# Side-chain swaps in a minibinder for methyltransferase type 12

The target is methyltransferase type 12 from Pseudomonadota, possibly a single domain of it: MDRETRIRALWDANAAAWTDAVRGGGIRSRRVATDAAIVEAVLARQPRAVLDVGCGEGWLARALAREGVDVLGVDGAPALIAQAQASGAGRFQVLTQEALAEEGLDARFDGVVCNFALFGKTVVERLFARMPDLLQPRGALIVQTLHPSAVDDEGARRDGWRDGSWQGCGDGFGEAPPWYFRTLDGWRQLIEASGMRLIEYREPSDPADGRPLSLLLIATPS

The starting minibinder: DEVEEELEELIKRFYEDMQIALQALASALEDDDDPESIEFAIENIIQIYQYYYSQIMAVLEEEEEE

Structure prediction before any mutation:
Amino acid sequence: MDRETRIRALWDANAAAWTDAVRGGGIRSRRVATDAAIVEAVLARQPRAVLDVGCGEGWLARALAREGVDVLGVDGAPALIAQAQASGAGRFQVLTQEALAEEGLDARFDGVVCNFALFGKTVVERLFARMPDLLQPRGALIVQTLHPSAVDDEGARRDGWRDGSWQGCGDGFGEAPPWYFRTLDGWRQLIEASGMRLIEYREPSDPADGRPLSLLLIATPS
Amino acid sequence: DEVEEELEELIKRFYEDMQIALQALASALEDDDDPESIEFAIENIIQIYQYYYSQIMAVLEEEEEE
Repeated sequence: MDRETRIRALWDANAAAWTDAVRGGGIRSRRVATDAAIVEAVLARQPRAVLDVGCGEGWLARALAREGVDVLGVDGAPALIAQAQASGAGRFQVLTQEALAEEGLDARFDGVVCNFALFGKTVVERLFARMPDLLQPRGALIVQTLHPSAVDDEGARRDGWRDGSWQGCGDGFGEAPPWYFRTLDGWRQLIEASGMRLIEYREPSDPADGRPLSLLLIATPS
Repeated sequence: DEVEEELEELIKRFYEDMQIALQALASALEDDDDPESIEFAIENIIQIYQYYYSQIMAVLEEEEEE
């Protein structure tokens, strides 16, 4: 089984635990910084229509929908999509990132958001190549991902696969999926190779000690 | 034993996921939502079935190969 197929399978297997952690407020980094950061970044652009890629159980799509944004959430894990569809506001479709990259959607969006959703290597490269087709000409891709400081100094120097962990997410999880870490330069190069331009990055930080918790990237079609 | 335990866990998760997916379909039908939401809920039910079917078959095929 290749890594990317394994990532999807492990997310599906952990869907209930993930849903509990997210809805129960048990993930501190989200509660203190990263949830607000992604919501603010999206809403500041005043989008009408947003695609939430890797929407999980739907919290971000619901938060945006409550602000009047027309949101379509997609995720390759049917168990997560079932949770999202059952919980209310927003539209949710089961769709893998591979299928999105290969087939696209018959729509364009003012924003495409990937909030801690980009774990693969090759699938992410193909998805990014599709992004200009998914975005309105003045739309934006908004990505939030793990900060380089989440890996040790040696690991933070290069793009590459990392072992996964459910640390900070609470109890009830099985095996953690692997993920492909990218440096900021790695992200910039991918964005540029995909017909987009990185226009801003942010480092949402822990208010208690100022440590960065995530990397947030905003890109537009070139 | 290990195969039986794995199959029992897969079947349990299938029932749990399908129950939630059927609730989602019922809600979409009751709220008189646009046809797209009904279609998405039906698609997800099909995907849950196909996923668990493939997982169960993979376990059974591994047993036969040994």

All structures and binding effects here come from computational prediction, not laboratory measurement.

## Step 1: R13->P, E36->V, E43->A

Problem: Is this variant worth pursuing for binding?

Solution: No, it is predicted to bind far worse, so the start remains the working design. No reliable complex emerges. Valine gives up binder E36's salt bridge to target R91, and proline may disrupt the binder's first helix. Binder R13 and E43 only graze the target beforehand. No single swap can be blamed.

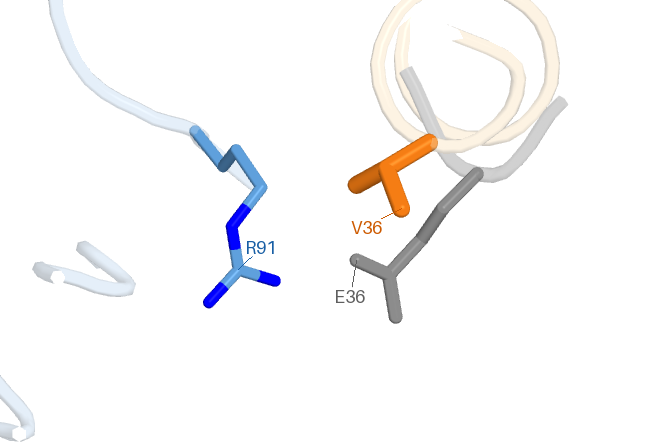
E36->V near target R91, overlaid on the earlier pose, with the old side chain gray, the new orange and the target blue. These views use one predicted model apiece and draw its polar contacts as dashes; the text counts only contacts that most of the models share.

## Step 2: F40->M, Y51->F, S54->K

Problem: Describe the change in predicted affinity from these second-helix swaps.

Solution: Predicted affinity falls sharply, and placement becomes uncertain. In the working design, binder F40 rests against target L72, F92 and Q93, with a backbone hydrogen bond to Q85. Flexible methionine may replace its ring poorly. Binder Y51 only brushes target A9 and D12, and S54 has no lasting contact.

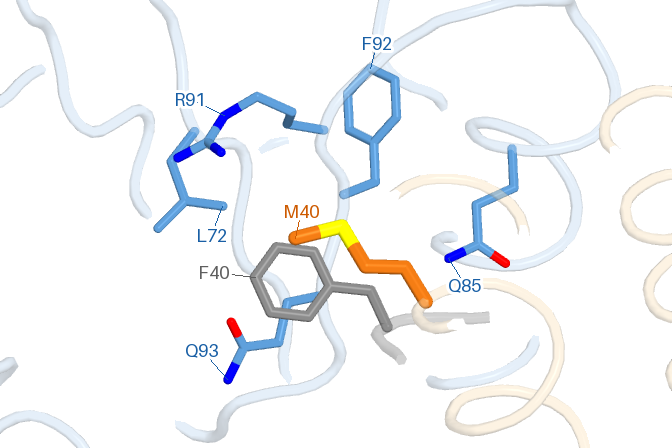
F40->M with target L72, Q85, R91, F92 and Q93.

## Step 3: A41->Q, Q47->I, Y51->N

Problem: Would these count as affinity-maturing changes?

Solution: No, they severely erode predicted affinity, leaving no dependable pose. Binder Q47 lies against target P78 and V94, where branched isoleucine may fit differently. The other swaps enlarge binder A41, which skims target Q85, and remove the ring at 51. Their effects cannot be separated.

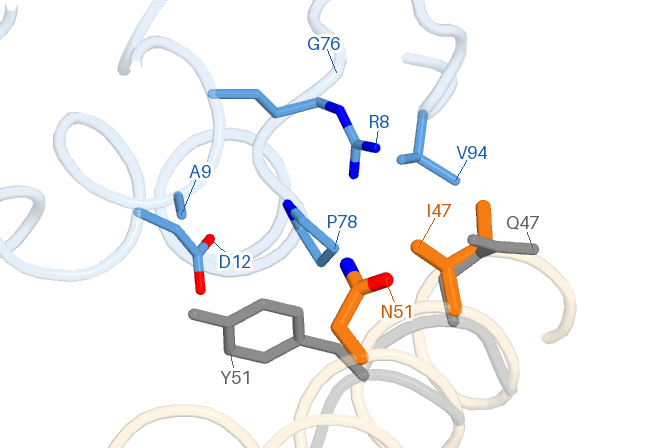
Q47->I and Y51->N overlaid on the earlier pose, near target D12, P78 and V94.

## Step 4: R13->Y, F40->M

Problem: If we introduce this pair, should we expect the binder to improve?

Solution: No, expect a steep decline, with no trustworthy pose. The binder again loses the ring lying on target L72, F92 and Q93, along with a positive charge near target A13. Either could matter.

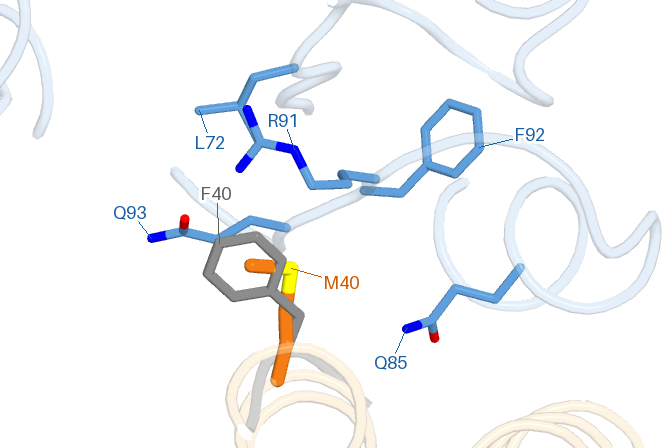
F40->M beside target L72, F92 and Q93.

## Step 5: Y51->F

Problem: Is this single swap worth pursuing?

Solution: Not on this design: predicted binding is far worse, and the pose is unresolved. Only a hydroxyl is removed, and the tyrosine's faint contact with target A9 and D12 does not explain the drop. This swap could account for step 2 by itself.

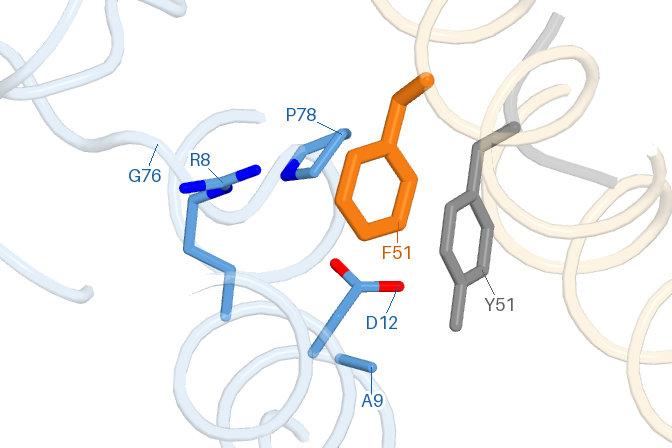
Y51->F with target R8, A9, D12, G76 and P78.

## Step 6: E36->Q, N44->S, Y51->F

Problem: How does predicted affinity respond to these swaps?

Solution: It falls steeply, and the binder has no clear position. Glutamine neutralizes the partner of target R91. Serine may be too short to replace binder N44, which hydrogen-bonds to the target's P78 backbone and touches I81 and V94. Since Y51->F is damaging alone here, neither suspicion is confirmed.

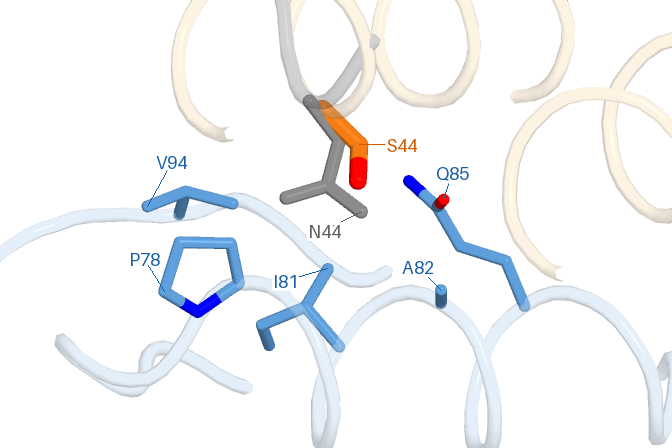
N44->S with target P78, I81, A82, Q85 and V94.

## Step 7: F40->I

Problem: Would this be an affinity-maturing swap?

Solution: No, here it greatly erodes predicted affinity and leaves the pose in doubt. Isoleucine is hydrophobic but shorter, suggesting that the starting arrangement relies on the ring's reach toward target L72 and F92.

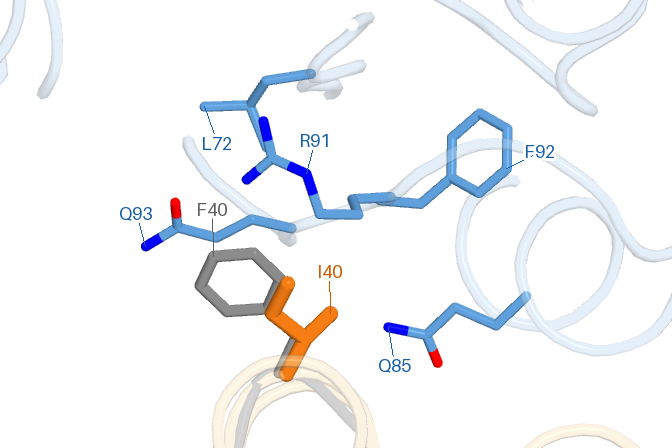
F40->I overlaid on the earlier pose, near target L72, F92 and Q93.

## Step 8: I20->M, Q47->M

Problem: Should we expect these methionines to improve the binder?

Solution: No, expect a large decline, without a credible complex. Binder I20 sits on target A82 and Q83, and binder Q47 on target P78 and V94. Methionine may fit either site less snugly, but neither swap is tested alone.

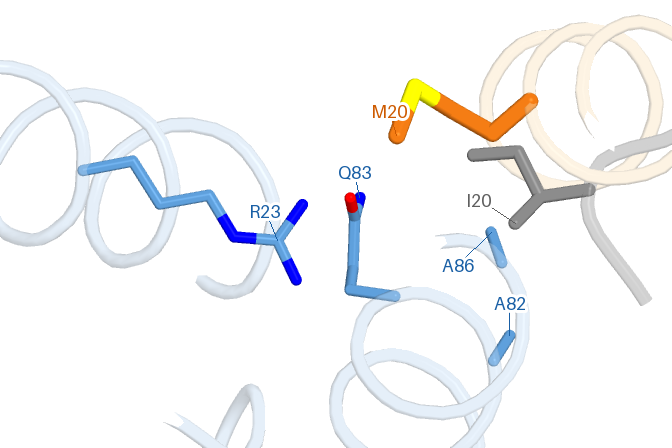
I20->M with target R23, A82, Q83 and A86.

## Step 9: F40->L

Problem: Is the leucine variant worth pursuing?

Solution: No, it is predicted to bind far worse, again without a settled pose. As with isoleucine, hydrophobicity alone seems insufficient to replace the ring against target L72, F92 and Q93 in the starting design.

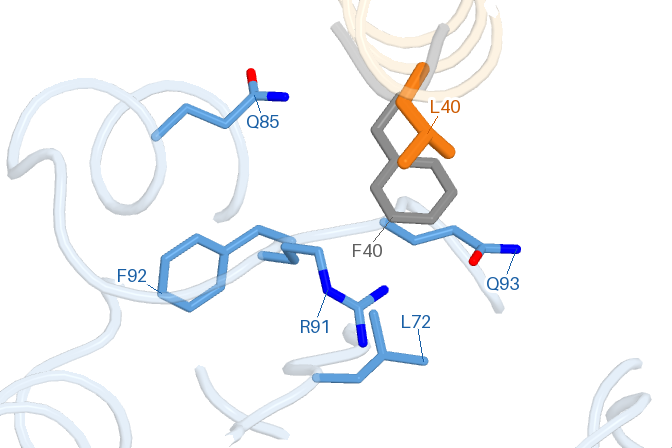
F40->L with target L72, Q85, R91, F92 and Q93.

## Step 10: A24->S

Problem: Describe the predicted effect of this first-helix swap.

Solution: Predicted affinity drops heavily, and docking becomes unreliable. Binder A24 nestles against Q85 and A86 on a target helix. A hydroxyl may be unwelcome in that close contact, and serine also favors helices less than alanine does.

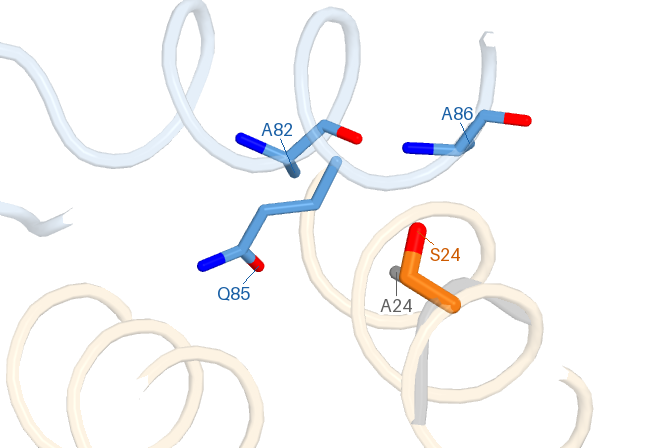
A24->S overlaid on the earlier pose, near target A82, Q85 and A86.

## Step 11: I20->M, N44->M, I48->L

Problem: Would these swaps mature affinity?

Solution: No, predicted affinity erodes badly, with no convincing pose. Methionine cannot reproduce binder N44's hydrogen bond to the target's P78 backbone. The other swaps reshape contacts with target A82, Q83 and P78, so the cause stays open.

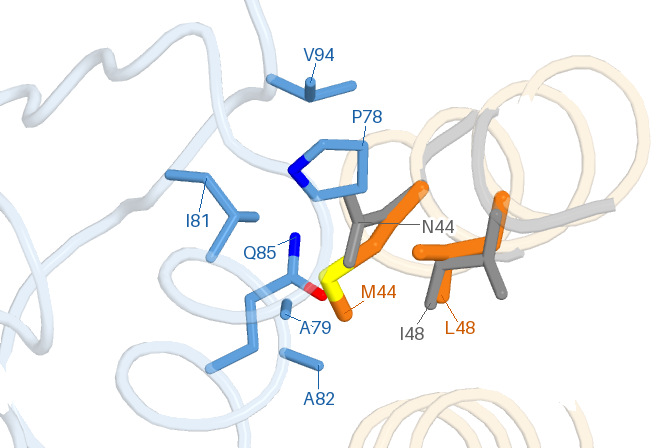
N44->M and I48->L overlaid on the earlier pose, near target P78, I81 and V94.

## Step 12: D17->T

Problem: If we introduce this first-helix swap, should we expect improvement?

Solution: Yes, improvement is expected, and this becomes the working design. Binder D17 touches target A79 but lies near the equally negative target D12. Neutral threonine only lightly meets target P78, A79 and A82, so relief of repulsion is the likely benefit.

The interface also shifts. Binder R13 gains a salt bridge to target D12, and binder N44 trades its hydrogen bond to the P78 backbone for bonds to the backbone of target strand residues F92 and V94. Binder A24 loses contact with target A86, and binder F40 loses its backbone bond to target Q85.

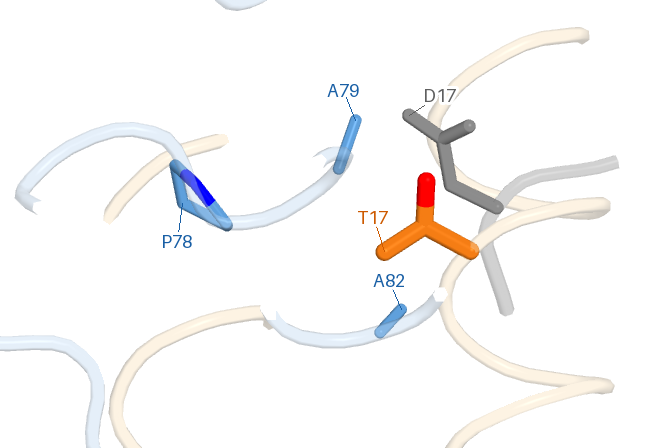
D17->T with target P78, A79 and A82.

## Step 13: T17->L, A24->T

Problem: Is this variant worth pursuing for binding?

Solution: No, it is predicted to bind far worse and cannot be placed reliably. Leucine adds bulk near target P78, A79 and A82. Threonine puts a hydroxyl and a branch against target Q85, echoing step 10, though either swap could be responsible.

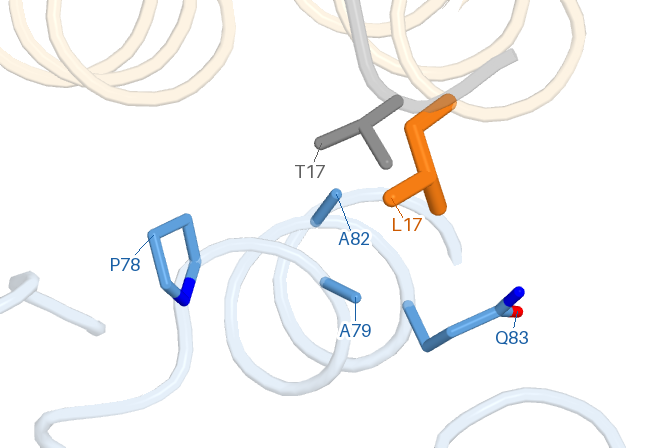
T17->L with target P78, A79, A82 and Q83.

## Step 14: I48->E, Y51->S, Y52->F

Problem: What happens to predicted affinity with these swaps?

Solution: It plunges, and the pose is uncertain. Glutamate brings charge to the nonpolar target P78. Serine removes a ring that now rests on target R8, D12 and P78, and phenylalanine cannot keep binder Y52's hydrogen bond to target D12. Each is a plausible cost.

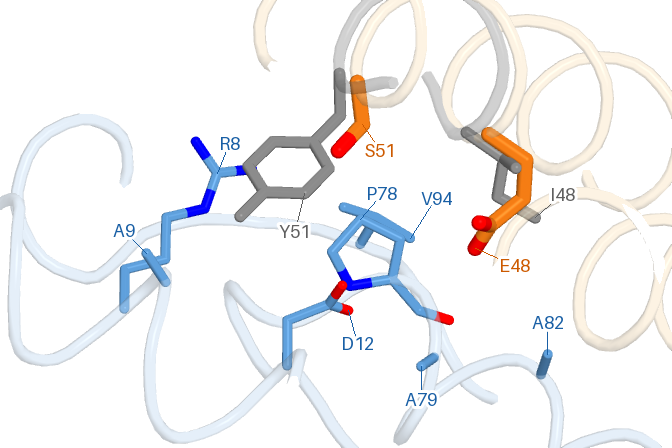
Y51->S and I48->E overlaid on the earlier pose, near target R8, D12 and P78.

## Step 15: F40->I, Y51->F

Problem: Would this pair count as affinity-maturing?

Solution: Yes, predicted affinity rises greatly, and both swaps enter the working design. Binder I40 keeps the phenylalanine's contacts with target R91 and Q93 but not L72. Binder F51 touches target R8, D12 and P78, just as tyrosine does.

These contacts do not explain the gain, and neither swap can claim it. Each is harmful alone in the starting design, so the shift following D17->T may change what fits, or the two may need each other.

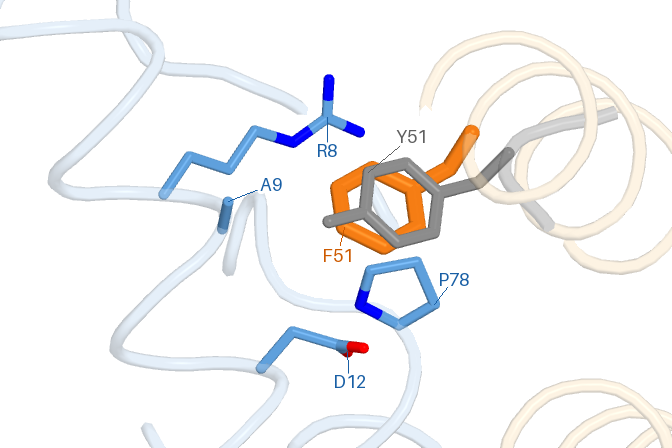
Y51->F with target R8, A9, D12 and P78.

## Step 16: A21->L, S37->D, I48->T

Problem: Should we expect these swaps to improve the binder?

Solution: Yes, improvement is expected, and all three are carried forward. Binder A21 only skims target Q85, whereas leucine settles against target A82. Binder S37 has no stable contact, whereas aspartate forms a salt bridge with target R91. Threonine retains the contact of position 48 with target P78. The added packing and charge pairing plausibly help, but neither is isolated.

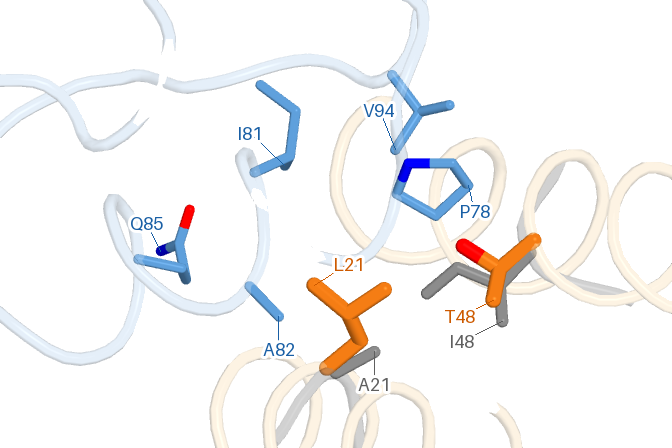
A21->L and I48->T with target P78, I81, A82, Q85 and V94.

## Step 17: T48->W

Problem: Is the tryptophan variant worth pursuing?

Solution: No, it is predicted to bind worse, so T48 stays. Tryptophan still touches target P78, but binder A24 loses contact with target Q85. The large ring may nudge the binder out of position.

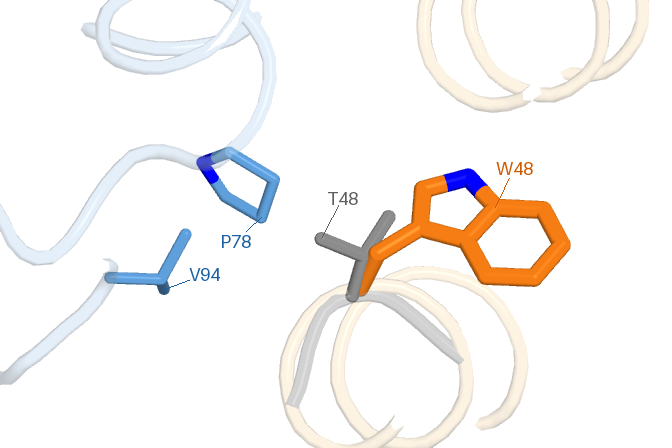
T48->W with target P78 and V94.

## What the predictions favor

The best design comes from step 16 and carries D17->T, A21->L, S37->D, F40->I, I48->T and Y51->F. It is predicted to bind far better than the start, with a confidently modelled interface.

Its sequence: DEVEEELEELIKRFYETMQILLQALASALEDDDDPEDIEIAIENIIQTYQFYYSQIMAVLEEEEEE

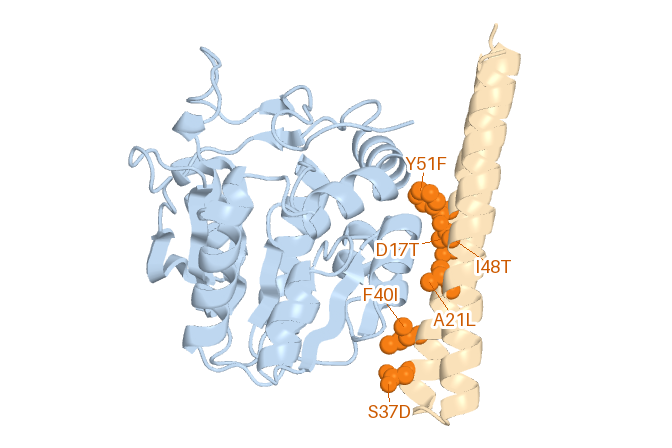
The final complex, with the target pale blue, the binder pale orange and side chains changed from the start as orange spheres.

Around target D12, the predictions favor binder R13 for a salt bridge, Y52 for a hydrogen bond, and a small neutral residue at 17. Binder F51 lays a ring across target R8, D12 and P78.

Along the target helix from P78 to A86, they favor close packing: hydrophobic binder I20 and L21 on target A82, small A24 on target Q85, and compact T48 on target P78.

At the target strand, they favor an acid at binder 37 facing R91, hydrophobic I40 on Q93, the amide of N44 bonding to the F92 and V94 backbone, and Q47 against V94. Many of these preferences rest on modelled contacts or grouped swaps.

The predictions argue against negative charge at binder 17, a hydroxyl at 24 and a bulky ring at 48. They also caution against treating positions 40 and 51 independently of the rest, since the same swaps fare very differently in different designs.